Designing a minibinder for a cytokinin riboside 5'-monophosphate phosphoribohydrolase

How can one small protein complement a surface that mixes oily side chains, exposed backbone and charges of both signs? Hydrophobic groups need covering, while polar groups need partners to replace the water they lose. That is the problem posed by this site on cytokinin riboside 5'-monophosphate phosphoribohydrolase from Robiginitomaculum sp. Every structure and effect described here is a computer prediction, judged at the binding interface and not measured.

Target sequence: MPKQRSVCVFCGSRDGTSPAYAELALQFGQEVARRKLRMVYGGGGIGLMGIAARAARRGKAQVLGIIPGFLSTDEVAFDDCELEIVDTLHERKARMAMESAGFVVLPGGIGTMEEVIEVLSWYNLGLFPMKTVFLDNNGYWDPFFALLEHSIKEGFTSESLRGQALRAQTPDKALDLLGL

Starting binder, 94 residues: SREEIKRRGLHRARTLRLEVKELGGDASSRELLRKFRILRELLREFGDEEIERLIEEGIEEARRGIRGDPEERERIAERVYEIAERLIRRIERQ

Predicted structure:
Amino acid sequence: MPKQRSVCVFCGSRDGTSPAYAELALQFGQEVARRKLRMVYGGGGIGLMGIAARAARRGKAQVLGIIPGFLSTDEVAFDDCELEIVDTLHERKARMAMESAGFVVLPGGIGTMEEVIEVLSWYNLGLFPMKTVFLDNNGYWDPFFALLEHSIKEGFTSESLRGQALRAQTPDKALDLLGL
Amino acid sequence: SREEIKRRGLHRARTLRLEVKELGGDASSRELLRKFRILRELLREFGDEEIERLIEEGIEEARRGIRGDPEERERIAERVYEIAERLIRRIERQ
């Protein structure tokens, strides 16, 4: 039952402009460990993703990192976890989804946005019917949701997305929404 | 501007403090080094000898952590916490 107890996190490879982002990443990793869940993530040791993974490992959670070989230097692959090397960004995302029961999205940049949009698109195809919870406590994702809502109102995005792209302000609530 | 540089410096130093407080010896020494180097470049314009000294002490502590003595890691985190505390106070006076 490893994947039934696994959560995939998407988050930034940078720290952002406020300590609040690092604090949220720390709290998420700590809550994963407190619940005895496995964290699945991109395998990097930098930015928020490194902070979340290290917090989970300090709390003795299992961590599966999935990283393309060509990014292992730039993202400083985290070696205190189970590390799976893949060839492509596509394989990275596919493997992360296959190993997980749901997704949590912490603050992040364009790479994080690309990952979450692909996962939501896969839901529409029936490939990965798992919920996605955007986790922020200061409205970081508000502009992203405004764009998604606009696309629904303009008829390009199905209204069903409202039930699959969820929001939470704390790690505890985010994991509850995923049934973990 | 000088006020924007001060704000960015405080954010980065407070992030360093938070990381070592919460992660202790599990904080990434390579990330600490990178963040101290960013602070060095960002705050060079203040010309403050104490800020420069504290940042160089942080860089040296991070380098010790990269050299990989596990018994040193918790002590390194404690020293980096103290460095970050002093750095924050000094930046606030700018």

The target's helices present P19, L26, I51, R54, A55 and R58, and its loops present D15, T17, I46 and G47. Each design is made from, and compared with, the template, meaning the best design so far. All substitutions are in the binder.

Design 1. What follows from K35R and I55V? K35, in helix 2, forms a salt bridge with target D15, while I55, in helix 3, has no steady target contact.

Prediction: Modelled binding is about the same, and the template stays. R35 keeps the bridge and V55 remains off the interface, although binder E19 loses its contacts with target D15 and I51. Either positive side chain seems to suit the aspartate.

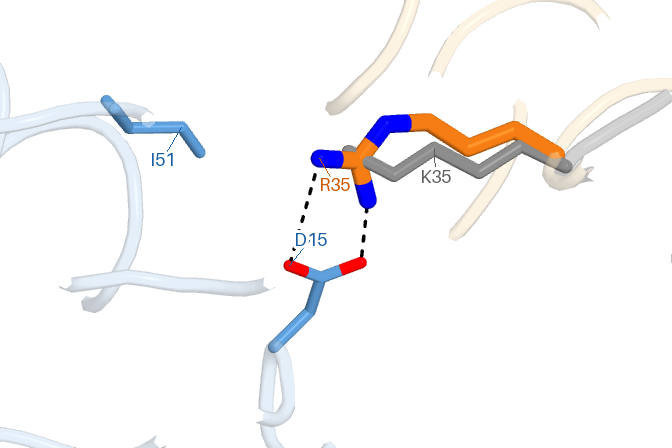
K35R near target D15 and I51, with the old side chain gray, the new one orange and target residues blue. Each close-up shows one of several predicted models, with close polar atoms joined by dashes; the text goes by what most predictions agree on, which may be fewer bonds.

Design 2. How do S28D and E31K fare? Loop residue S28 rests against target R54. E31, in helix 2, packs against target I46 and hydrogen-bonds to the G47 backbone, close to the like charge of D15.

Prediction: This is a far poorer predicted binder, with no reliable placement on the target. Both new charges look complementary on paper, but lysine cannot accept a hydrogen bond as glutamate can, which may matter more.

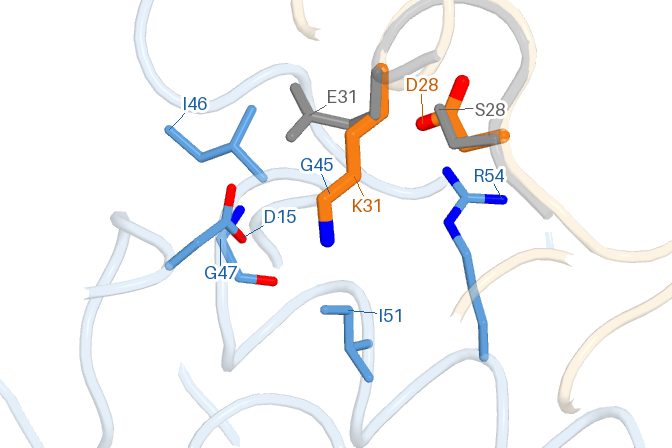
E31K and S28D overlaid on the template's pose, near target D15, I46, G47 and R54.

Design 3. What about E22Q with S28E? E22, in helix 1, lies against target L26, hydrogen-bonds to Q30 and makes a backbone hydrogen bond with R58. S28 touches target R54.

Prediction: The pair is predicted to impair binding greatly, leaving the pose uncertain. Glutamine keeps glutamate's shape, so suspicion falls on the lost charge or the larger residue at 28.

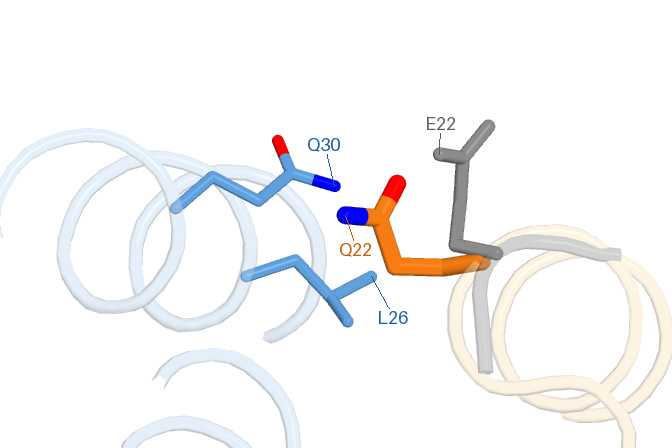
E22Q overlaid on the template's pose, beside target L26 and Q30.

Design 4. What do H11R, K35Y and E74S do together? H11, in helix 1, hydrogen-bonds to the target T17 backbone and packs against T17 and P19. K35 pairs with target D15, and E74, in helix 4, with target R58.

Prediction: By the model, the design is much less likely to bind, and no arrangement is convincing. Two salt-bridging charges vanish while a backbone partner changes shape, so the blame cannot be assigned.

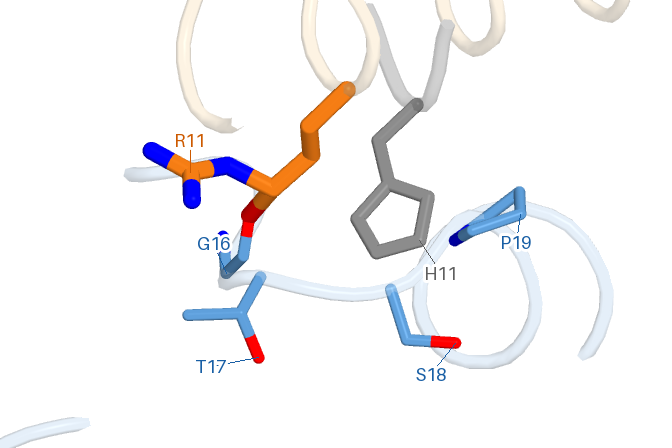
H11R beside target T17, S18 and P19.

Design 5. How does the binder respond to R14N and L23Q? In helix 1, R14 grazes target P19. L23 nestles among target L26, R54 and A55, with a backbone hydrogen bond to R58.

Prediction: It is predicted to bind far more weakly and cannot be docked with confidence. A polar amide probably suits that hydrophobic patch poorly, though R14N may contribute.

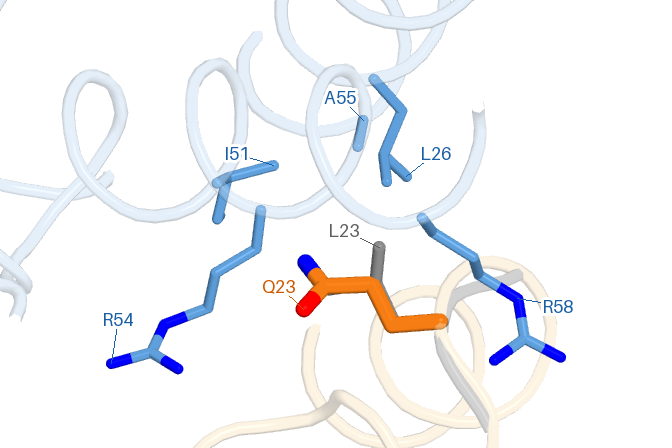
L23Q overlaid on the template's pose, among target L26, I51, R54, A55 and R58.

Design 6. What comes of H11N, R14E and L18I, all in helix 1? H11 contacts target T17 and P19, R14 brushes P19, and L18 packs against target A22, E23 and L26.

Prediction: This is a far better predicted binder and becomes the template. N11 keeps the hydrogen bond to the target T17 backbone, N11 and E14 both pack against P19, and I18 only skims P19, E23 and L26. Binder D26 gains a backbone hydrogen bond with target R54, and binder E19 no longer sits close to the like charge of target D15. Shorter side chains at 11 and 14 may let the helix settle better, but no single substitution can be credited.

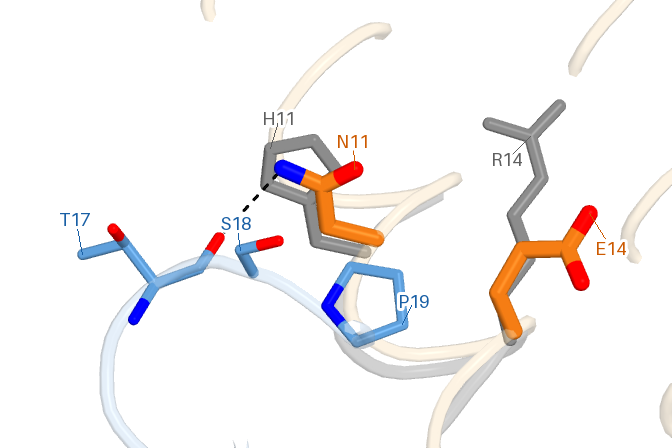
H11N and R14E beside target T17, S18 and P19.

Design 7. What is the effect of N11R and K35Q? N11 contacts the target T17 backbone and P19, and K35 bridges to target D15.

Prediction: The model rates binding much less likely and finds no dependable pose. As in design 4, a long arginine at 11 accompanies loss of the positive charge at 35, and either could be responsible.

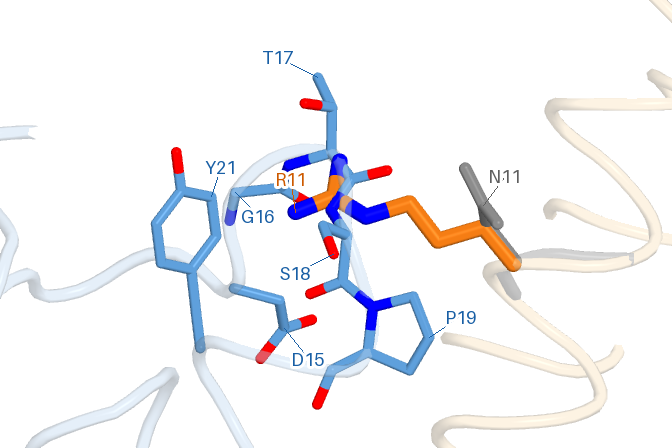
N11R overlaid on the template's pose, near target D15, T17 and P19.

Design 8. Where do D26E, S28D and K35W lead? Loop residue D26 packs and forms a salt bridge with target R58, and has a backbone hydrogen bond with R54. S28 also touches R54, and K35 pairs with target D15.

Prediction: The result is a much poorer predicted binder, whose position is unresolved. Tryptophan cannot replace a salt bridge, and the loop may not accommodate two larger side chains, even acids facing arginines.

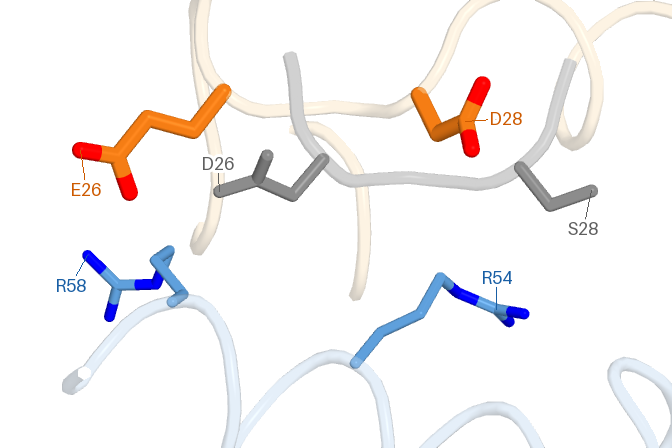
D26E and S28D beside target R54 and R58.

Design 9. What happens with T15S, E19Y and R34K? In helix 1, T15 lightly touches target S18, P19 and A22, and E19 packs against target I51. R34, in helix 2, forms a salt bridge with target D15.

Prediction: These substitutions are predicted to impair binding severely, and no trustworthy complex emerges. Tyrosine may be too bulky here, or lysine may hold the aspartate less well than arginine's forked tip.

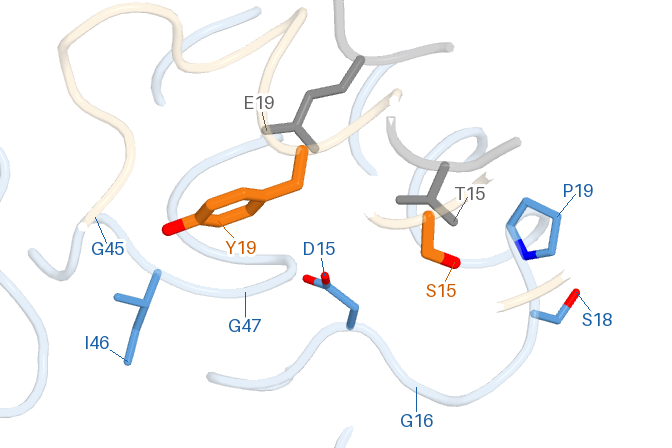
T15S and E19Y near target D15, S18, P19 and I46.

Design 10. How do N11F, D26Q and S28D perform? N11 hydrogen-bonds to the target T17 backbone, D26 pairs with target R58, and S28 leans on target R54.

Prediction: Much weaker binding is predicted, with the pose in doubt. Phenylalanine's ring cannot make that hydrogen bond and glutamine cannot make that salt bridge, so several losses may add up.

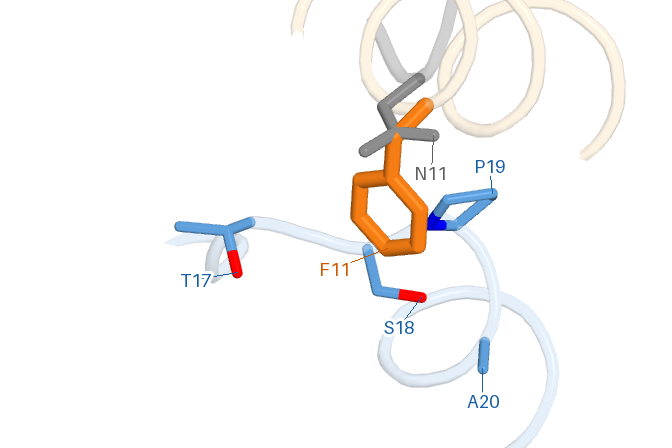
N11F overlaid on the template's pose, near target T17, S18 and P19.

Design 11. What do D26S and E74R bring? Both original residues form salt bridges with target R58.

Prediction: The design is far less likely to bind, by the model, which cannot place it reliably. Target R58 loses both acidic partners and may be repelled by the new arginine.

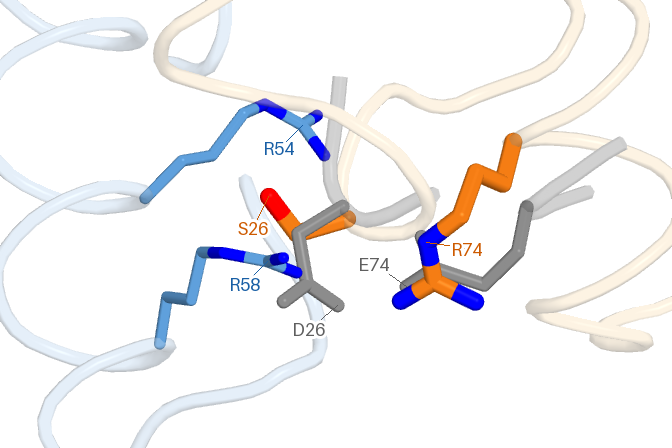
D26S and E74R overlaid on the template's pose, near target R54 and R58.

Design 12. What about T15F and G25E? T15 skims target S18, P19 and A22, and loop residue G25 just reaches target R58.

Prediction: This is a far poorer predicted binder, without a settled pose. Light contact need not mean spare room: phenylalanine may crowd the target, and the loop may need glycine's backbone flexibility.

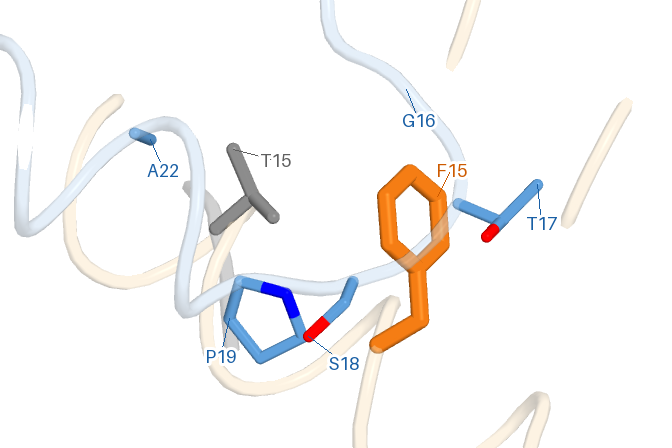
T15F overlaid on the template's pose, near target S18, P19 and A22.

Design 13. How do E14Y and S28R turn out? E14 packs against target P19, and S28 against target R54.

Prediction: The binder is predicted to bind far more weakly, and its placement is unclear. Acidic and basic replacements at 28 have now both accompanied large setbacks, suggesting a size limit, although none comes alone.

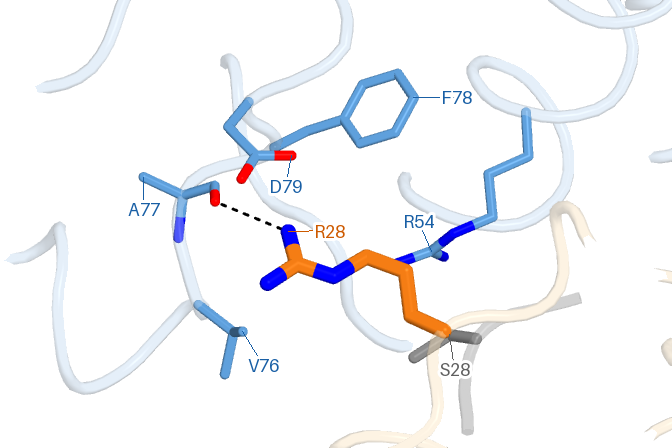
S28R near target R54, V76 and D79.

Design 14. What results from E19V, D26S and E31V? E19 touches target I51, D26 engages target R54 and R58, and E31 contacts target I46 and the G47 backbone.

Prediction: Binding is plainly less likely, by the model, though the complex still forms. V19 keeps the packing against target I51. S26 retains its contacts with target R54 and R58, but an ordinary hydrogen bond replaces the salt bridge. V31 only grazes target G45 and I46, losing the bond to G47. Those polar losses probably explain the decline. Because S26 can keep a pose here, E74R looks important to the larger drop in design 11.

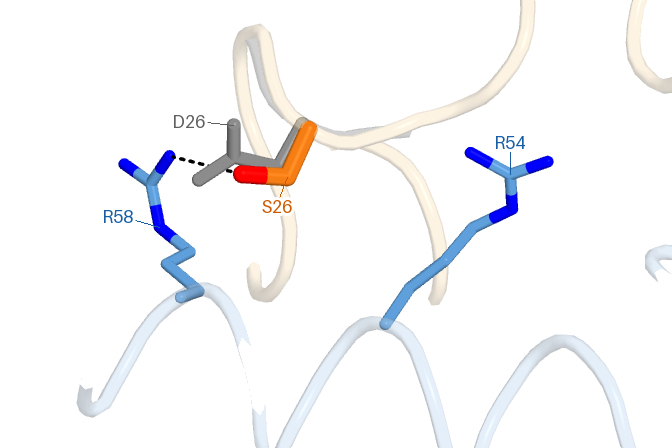
D26S beside target R54 and R58.

Design 15. What follows from K35R with E74S? K35 forms a salt bridge with target D15, and E74 forms one with target R58.

Prediction: This design is predicted to bind more tightly and becomes the template. R35 keeps the bridge to target D15 despite nearing the like charge of R54, while S74 has no steady contact. Binder E19 trades packing on target I51 for a salt bridge with R54, and binder I18 packs against target P19. Hydrogen bonds from binder E22 to target Q30 and binder D26 to target R54 disappear. The new bridge may help, but these mixed changes do not fully explain the gain, and K35R brought none in design 1.

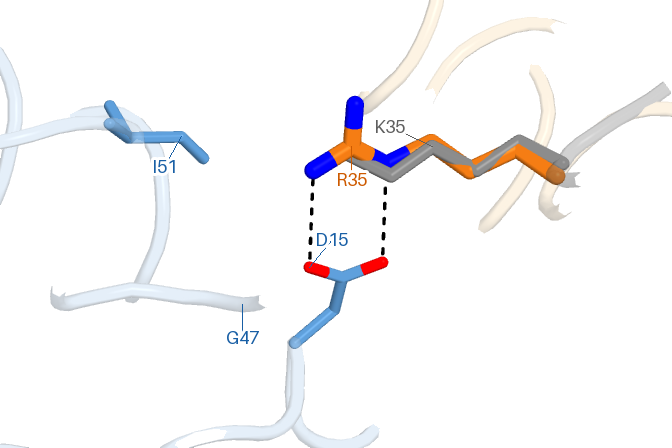
K35R near target D15, G47 and I51.

Design 16. What do R12K, L43A and S74E do? The original residues, in helices 1, 2 and 4 respectively, have no steady target contact.

Prediction: Modelled binding is essentially unchanged, so the template stays. K12 forms a salt bridge with target D15, E74 restores the one with target R58, and A43 remains off the interface. Binder N11 and I18 add packing against target T17 and E23, respectively. Extra bridges may offer little when those target charges already have partners.

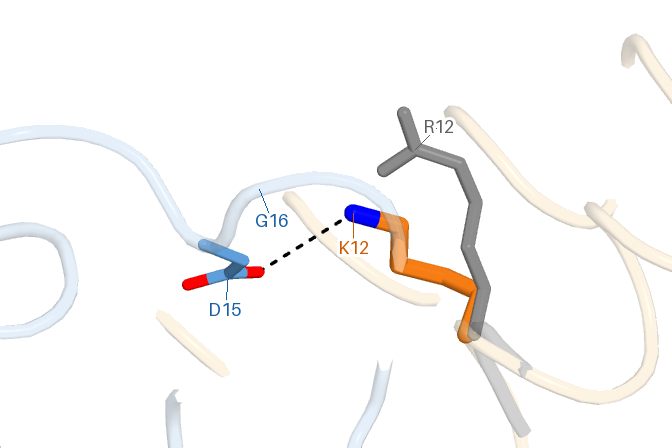
R12K beside target D15 and G16.

The best overall is design 15, carrying H11N, R14E, L18I, K35R and E74S. It is a far better predicted binder than the start, with a confidently modelled interface.

Its sequence: SREEIKRRGLNRAETLRIEVKELGGDASSRELLRRFRILRELLREFGDEEIERLIEEGIEEARRGIRGDPEERSRIAERVYEIAERLIRRIERQ

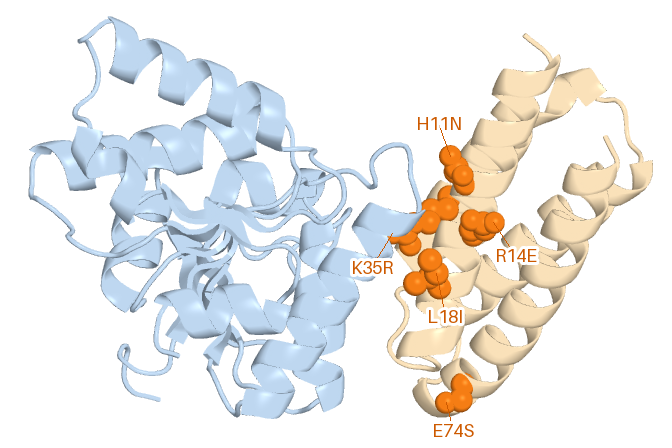
The whole final complex, with the target pale blue, the binder pale orange and side chains that differ from the start as orange spheres.

What does this target want? Most evidence comes from combined substitutions, but the predictions favor a compact hydrogen-bonding residue at binder position 11 for the T17 backbone, with E14 and I18 against target P19. They favor hydrophobic L23 among target L26, R54 and A55, with binder E22 also covering L26. Target D15 is best met by positive side chains at 34 and 35, target R54 and R58 by acids at 19 and 26, and the target G47 backbone by glutamate at 31. An acid at 74 appears optional.

The predictions favor keeping T15, G25 and S28 small. They argue against arginine or phenylalanine at 11, a polar residue at 23, a neutral one at 35 and a positive one at 31 or 74. An opposite charge nearby is not, by itself, reason to expect tighter binding.